The binder, a nanobody, covers one side of a helix and the neighbouring strands and loops on a response regulator transcription factor from Hyphomicrobiales. The surface mixes hydrophobic, small polar and acidic residues. All structures and effects described here are computed predictions of the interface, not measurements.

Target sequence: MTEGRIVHIIEDDAGVRESLALLLQSAGWTTRLYASAREFLDSEPSGEGCVVSDVRMPGMAGLDLLEEMKKRHIRLPAILMTAYGDVP

Starting nanobody: EVQLVESGGGLVQAGGSLRLSCAASGFTNSINLMYWYRQAPGKEREWVAAILINGVAAYADSVKGRFTISRDNSKNTVYLQMNSLKPEDTAVYYCNVMELGGSGIADRYWGQGTQVTVSS

Predicted starting complex, target first:
């Protein structure tokens, strides 16, 4: 039950990482937080839940992460976030 | 059109206080996630505080206990009360809003910033 409601949040921006965790937790999700793709991959994820990752991060980022997950046979659905830096 | 307008910056002595405001307009839906970031000269922009629509807040370790984020949902306005200011708090402070779309795409909007200068 709780394992199927896991969201792996991969985000180098501490503000986005912490706030998304709070938001998703309030919606009943269990969250796991990672400051980098490397940290996520080193955690040996179980294959349950989904991944939310920033598309742009220092080091290994969005598309590179997806390629590495494929190589390691990590079959988690992944959502890549794209942020528009619009100034009014 | 979306606008974020920061105000309340200025020059203050170390140990002093300032209160920043950011008024958000042009959004058609309630704003869930509001943030303050700052950027000192020659440094990368860093997160300061976040607040959700329900008032739950989070803070960077460097400002915990000194800064308080709050919001007025009726005005779509976020505030940052900064107490016990230190010279290292000198920066341009930016208001930021994240709007989560129905497709899982997150849109982020930034203000133009307000200067805070803390003299020693």

Numbering is sequential along each chain rather than by an antibody scheme. Initially, the nanobody's Tyr35, Trp47, Leu52, Val56 and Met98 lie against the target helix, Tyr37 and Arg108 engage target Asp13, and CDR3 reaches target Ala83, Tyr84 and Asp86. Each mutant is built on and compared with the current lead, the best design so far, beginning with this one. All mutations are in the nanobody.

The mutant p.Tyr35Thr ranks far worse. In CDR1, Tyr35 rests on target Gly15 and Ser19 and hydrogen-bonds to the serine. Threonine retains a hydroxyl but probably lacks the reach, and no reliable complex is predicted.

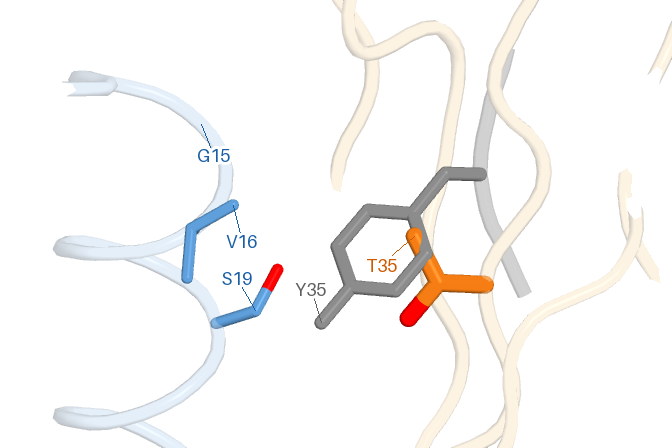
The p.Tyr35Thr site beside target Gly15, Val16 and Ser19, with the old side chain gray, the new one orange and target residues blue. These views use one predicted model apiece and draw its polar contacts as dashes; the text goes by what most predictions agree on, which may be fewer bonds.

For p.Tyr35Lys, the result is a large predicted loss. Lysine is long, but flexible and charged, and seems a poor substitute for a flat ring over target Gly15. The nanobody cannot be placed with confidence.

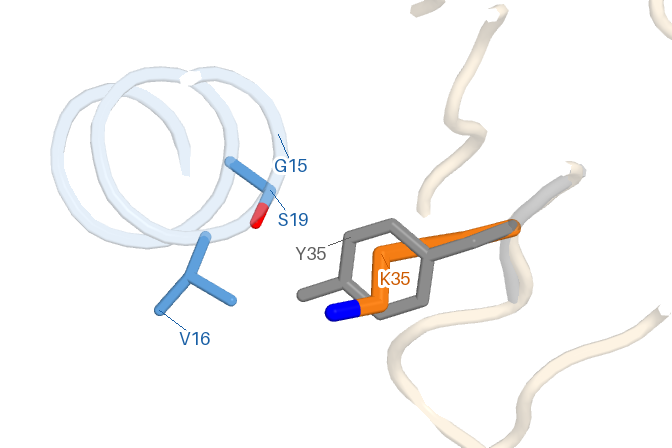
The p.Tyr35Lys mutant laid onto the earlier design's pose, with target Gly15, Val16 and Ser19.

The mutation p.Tyr35Pro is predicted to impair binding severely, leaving the pose uncertain. Proline cannot supply the hydrogen bond to target Ser19 and may also distort the nanobody's backbone.

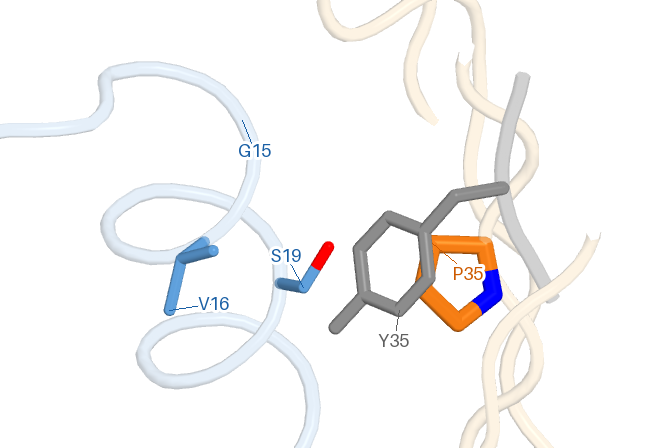
Position 35 in p.Tyr35Pro, alongside target Gly15, Val16 and Ser19.

With p.Tyr109Asn, the design ranks worse. Tyr109 in CDR3 lies against target Asp86, and the smaller asparagine offers less surface for that contact. Without a dependable model of the complex, this explanation remains tentative.

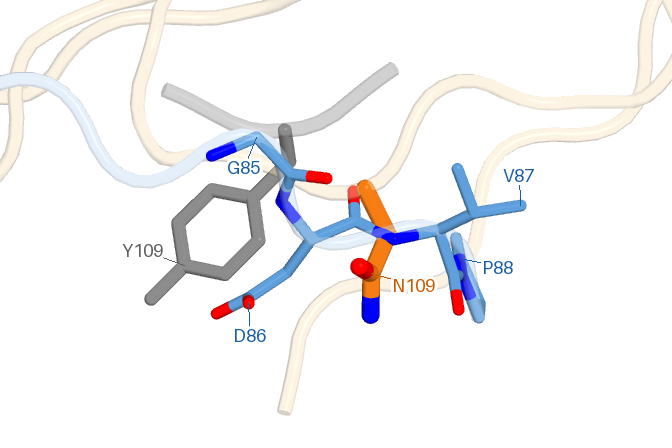
The p.Tyr109Asn mutant overlaid on the earlier pose, near target Gly85, Asp86, Val87 and Pro88.

The combination p.Leu52Tyr/p.Leu100Ser/p.Tyr109Asn gives a large predicted loss, and its placement is unresolved. In the current lead, Leu52 of CDR2 meets target Leu22 and Leu23, while Leu100 of CDR3 only grazes Leu23. Asn109 is unfavorable alone, but the shares of the other mutations cannot be separated here.

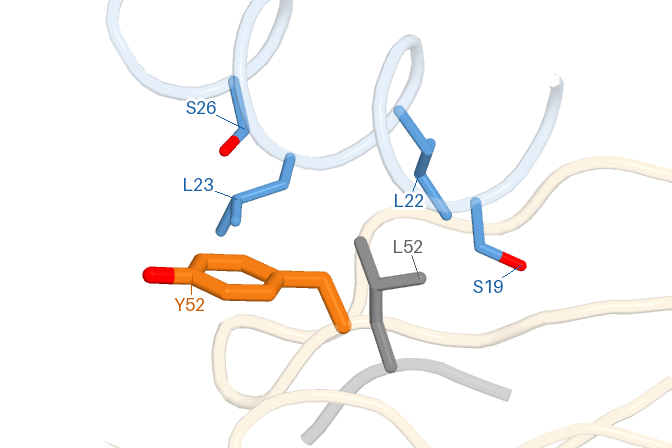
The p.Leu52Tyr site facing target Ser19, Leu22, Leu23 and Ser26.

Next, p.Tyr35Ala ranks far worse, with no trustworthy pose. A methyl group can neither cover target Gly15 nor hydrogen-bond to Ser19. As threonine, lysine and proline fare similarly, the shared cause is probably the missing tyrosine.

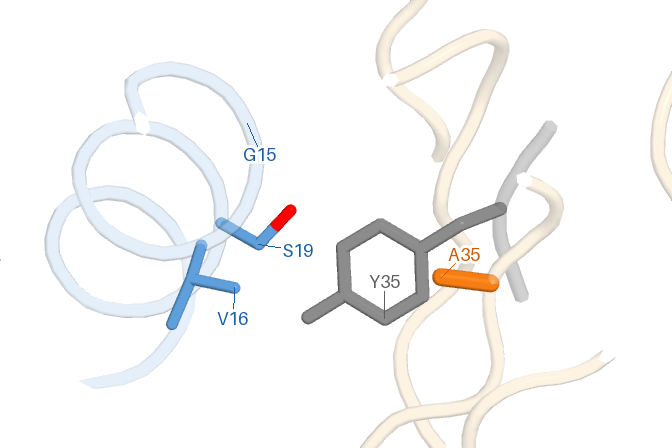
A close view of p.Tyr35Ala with target Gly15, Val16 and Ser19.

The mutant p.Leu33Phe/p.Tyr35Asp/p.Tyr109Asp is predicted to impair binding greatly, and its contacts cannot be assigned. It enlarges a CDR1 residue that skims target Ser19, Leu20 and Leu23, and adds negative charges near an already acidic surface. Removing Tyr35 could suffice to explain the result, so little is learned about Phe33.

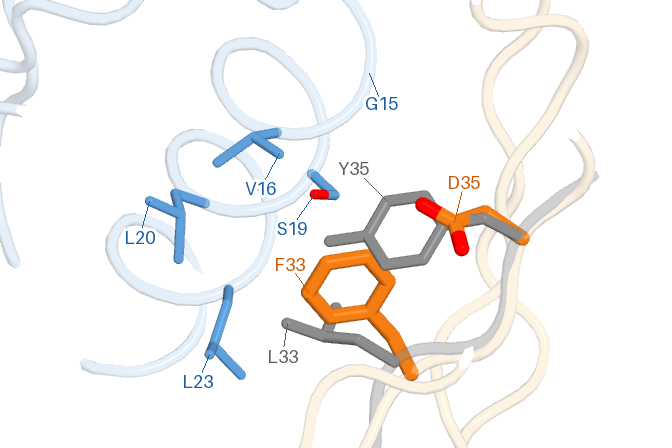
The p.Leu33Phe and p.Tyr35Asp sites laid onto the earlier pose, with target Gly15, Val16, Ser19, Leu20 and Leu23.

Alone, p.Leu33Phe is predicted to improve binding and becomes the current lead. Where leucine only brushes the helix, phenylalanine settles against target Ser19 and Leu23, and the nanobody's Leu52 now also reaches Ser19. The larger ring appears to fill space that leucine leaves open.

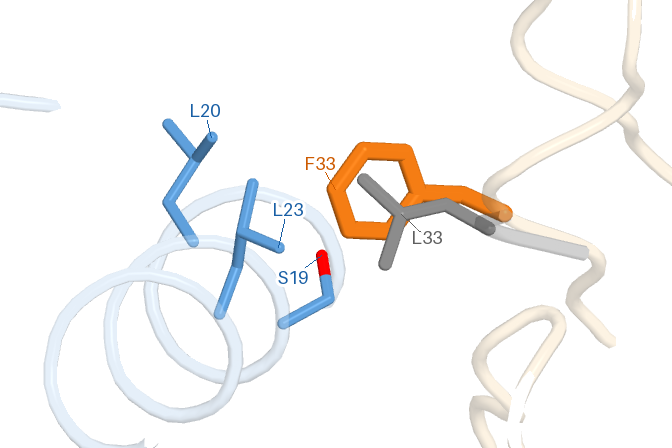
The p.Leu33Phe mutation beside target Ser19, Leu20 and Leu23.

On this background, p.Phe33Thr/p.Leu52Asn/p.Gly104Lys ranks far worse and yields no credible complex. Smaller polar residues replace the hydrophobic groups covering target Leu22 and Leu23, while a long charged side chain enters CDR3 close to target Met81 and Thr82. Either lost packing or crowding could be responsible.

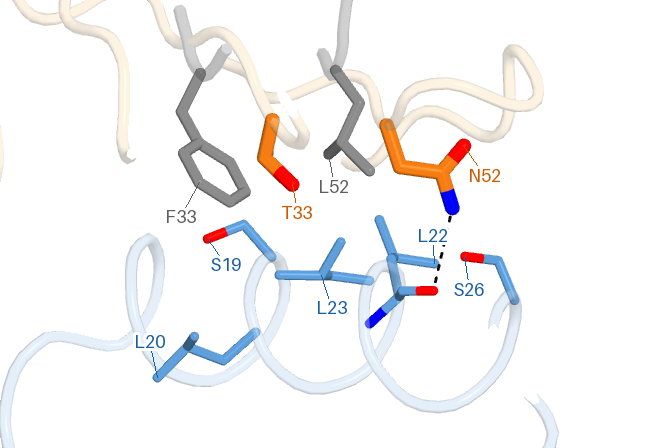
The p.Leu52Asn and p.Phe33Thr sites with target Ser19, Leu20, Leu22, Leu23 and Ser26.

A large predicted loss follows p.Tyr35Phe/p.Asp107Leu/p.Arg108His, whose pose is uncertain. Phe35 lacks the hydroxyl that bonds to target Ser19, and histidine, shorter and mostly neutral, is unlikely to preserve the salt bridge from Arg108 to target Asp13. Asp107 makes only marginal contact with target Tyr84. No mutation is isolated, so the value of the Tyr35 hydroxyl itself remains open.

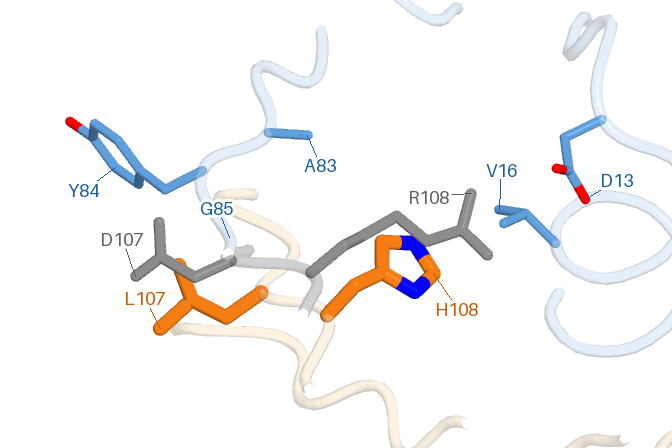
The p.Arg108His and p.Asp107Leu sites near target Asp13, Val16, Ala83, Tyr84 and Gly85.

By itself, p.Leu52Tyr ranks far worse. Leu52 fits against target Ser19, Leu22 and Leu23, whereas the tyrosine mutant cannot be reliably positioned. The ring may be too bulky for this part of the helix.

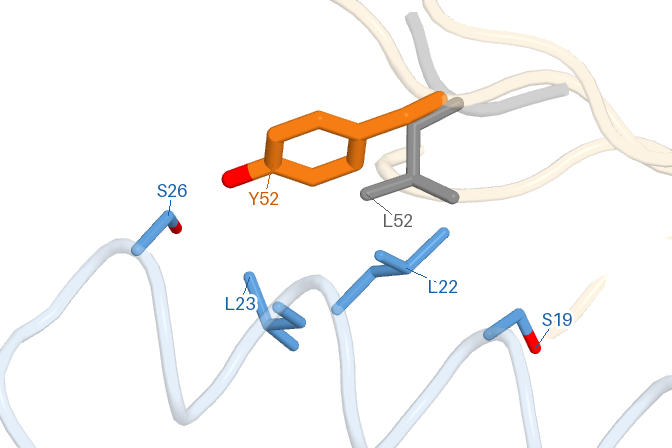
The p.Leu52Tyr mutation opposite target Ser19, Leu22, Leu23 and Ser26.

For p.Tyr35Pro/p.Gly104Ser/p.Asp107Glu, binding is predicted to be greatly impaired, and the arrangement of the chains is unclear. Gly104 and Asp107 contact the target only lightly in the current lead. Pro35, damaging alone in the starting design, probably masks any effect of changing them.

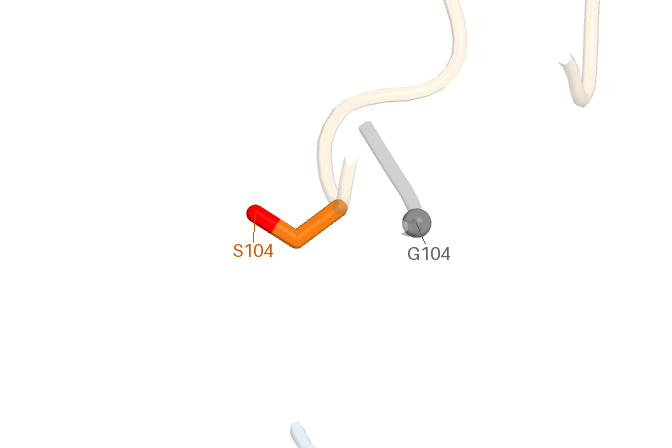
The p.Gly104Ser site laid onto the earlier pose, with no target residue close enough to be drawn.

The mutation p.Arg108Leu produces a large predicted loss, without a well-defined complex. Arg108 pairs with target Asp13, rests on Ala83 and forms a backbone hydrogen bond with Tyr84. Leucine could in principle keep the backbone bond but not the salt bridge, which suggests that the charge matters.

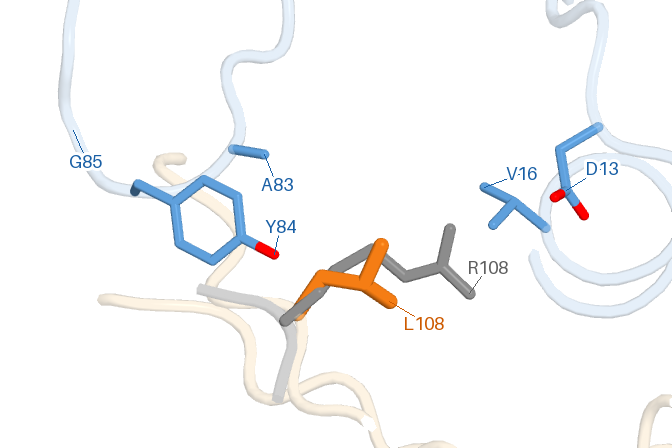
The p.Arg108Leu site with target Asp13, Val16, Ala83, Tyr84 and Gly85.

The mutant p.Ala106Tyr ranks far better and is carried forward. Ala106 in CDR3 holds target Thr82 and Tyr84 through backbone hydrogen bonds. Tyrosine keeps these, adds packing against target Asp54, Met81, Thr82 and Ala83, and hydrogen-bonds to Asp54. It apparently fills an unused site while giving the carboxylate a polar partner. Elsewhere, the nanobody's Phe33 gains contact with target Leu20 and its Asp107 with Tyr84, although Arg108 gives up its backbone bond to Tyr84.

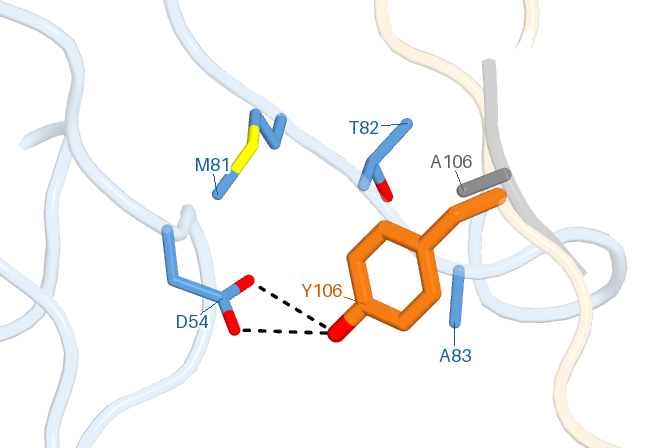
The p.Ala106Tyr mutation among target Asp54, Met81, Thr82 and Ala83.

With p.Leu52Phe, the prediction is a large loss. Phenylalanine retains leucine's contact with target Leu23 but not with Leu22. The nanobody's Val56 also leaves Leu22, and its Ile105 leaves target Tyr84. Together with the tyrosine result, this suggests that an aromatic ring at 52 disturbs the fit, with or without a hydroxyl.

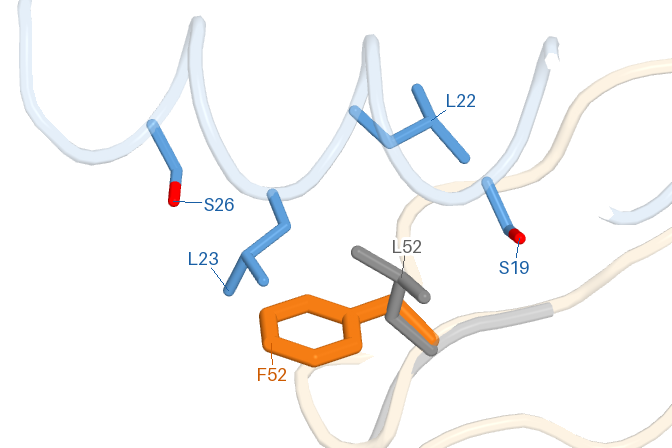
The p.Leu52Phe site against target Ser19, Leu22, Leu23 and Ser26.

The combination p.Leu52Ile/p.Val56Ser/p.Asp107Arg ranks better and becomes the current lead. Ile52 keeps target Leu22 and Leu23 and adds Ser19, while the nanobody's Tyr35 gains target Val16. Ser56 and Arg107 meet target Leu22 and Tyr84, respectively, as their predecessors do. A positive charge at 107 may suit the acidic surroundings, but no new salt bridge appears, and this mutant cannot apportion the gain.

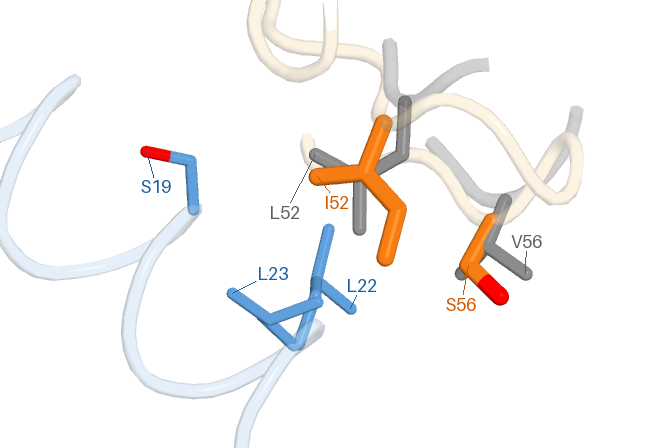
The p.Leu52Ile and p.Val56Ser sites with target Ser19, Leu22 and Leu23.

The mutant p.Asn54Leu/p.Tyr106His/p.Arg107Met is predicted to impair binding. Position 54 in CDR2 remains at the fringe near target Ser26, and Met107 still lies on target Tyr84. His106 keeps the backbone bonds and the Ala83 contact and adds a hydrogen bond to the backbone of target Thr82, but no longer reaches Asp54 or Met81. Ile52 also slips off target Leu23. The shorter ring is a plausible cause, though not an isolated one.

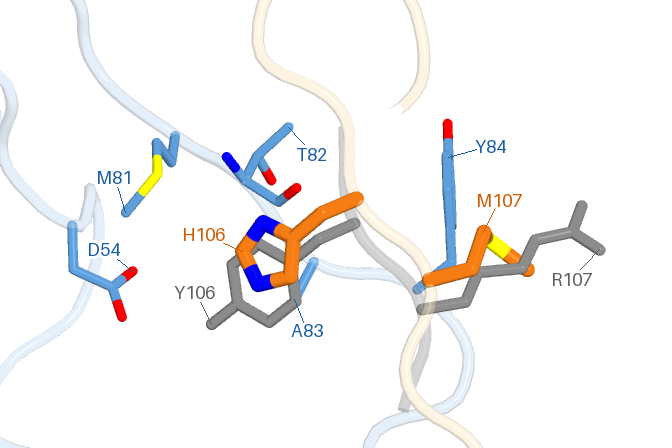
The p.Tyr106His and p.Arg107Met sites beside target Asp54, Met81, Thr82, Ala83 and Tyr84.

In turn, p.Tyr106Trp ranks worse. Tryptophan covers the same target residues as tyrosine and preserves the backbone bonds, but makes no hydrogen bond to target Asp54. Aromatic bulk therefore seems to provide only part of what this site favors.

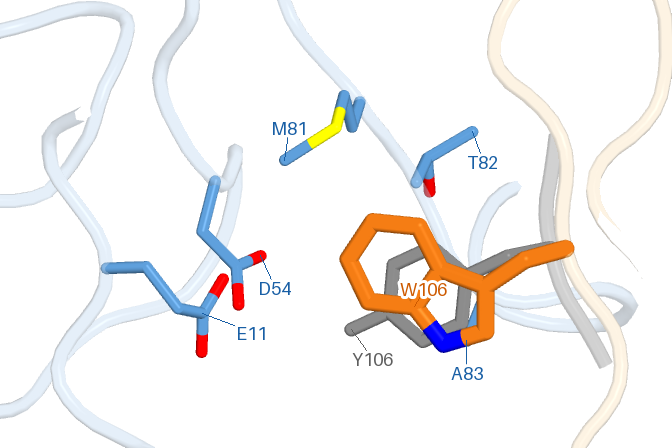
The p.Tyr106Trp mutation with target Glu11, Asp54, Met81, Thr82 and Ala83.

The reversion p.Ile52Leu leaves predicted binding essentially unchanged, and Ile52 is retained. Leucine still meets target Leu22 and Leu23, while the contacts from position 52 to target Ser19 and from Tyr35 to target Val16 disappear. These seem to matter little, so the earlier combined gain probably comes from Ser56, Arg107 or both.

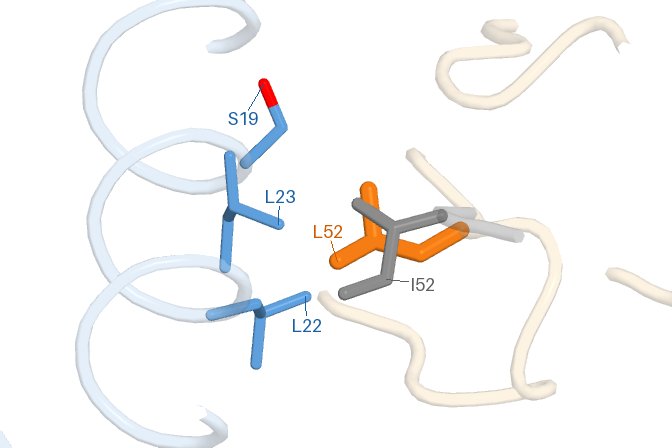
The p.Ile52Leu site beside target Ser19, Leu22 and Leu23.

The best design overall is p.Leu33Phe/p.Leu52Ile/p.Val56Ser/p.Ala106Tyr/p.Asp107Arg. It ranks far better than the starting nanobody, and its interface is predicted with confidence.

Final nanobody: EVQLVESGGGLVQAGGSLRLSCAASGFTNSINFMYWYRQAPGKEREWVAAIIINGSAAYADSVKGRFTISRDNSKNTVYLQMNSLKPEDTAVYYCNVMELGGSGIYRRYWGQGTQVTVSS

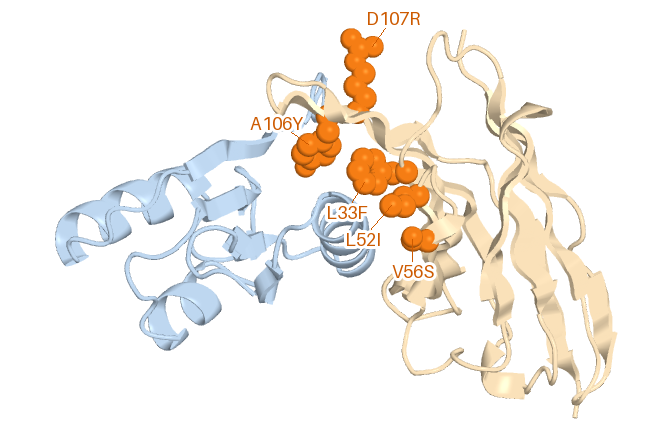
The whole final complex, with the target pale blue, the nanobody pale orange and side chains that differ from the start as orange spheres.

Along the target helix, the predictions favor a binder with tyrosine at 35 to cover Gly15 and hydrogen-bond to Ser19, phenylalanine at 33 against Ser19, Leu20 and Leu23, and leucine or isoleucine at 52 against Leu22 and Leu23. In CDR3, they favor tyrosine at 106, combining packing on target Met81, Thr82 and Ala83 with a hydrogen bond to Asp54, and arginine at 108 to pair with target Asp13. Backbone hydrogen bonds to target Thr82 and Tyr84 support this loop, while framework Tyr37 and Trp47, never varied, contact target Asp13 and the start of the helix. Ser56 and Arg107 are supported only jointly. The changes predicted to be best avoided are replacing Tyr35, placing an aromatic ring at 52, removing the charge at 108, exchanging Tyr109 for asparagine, and using a side chain at 106 that forgoes the hydrogen bond to target Asp54.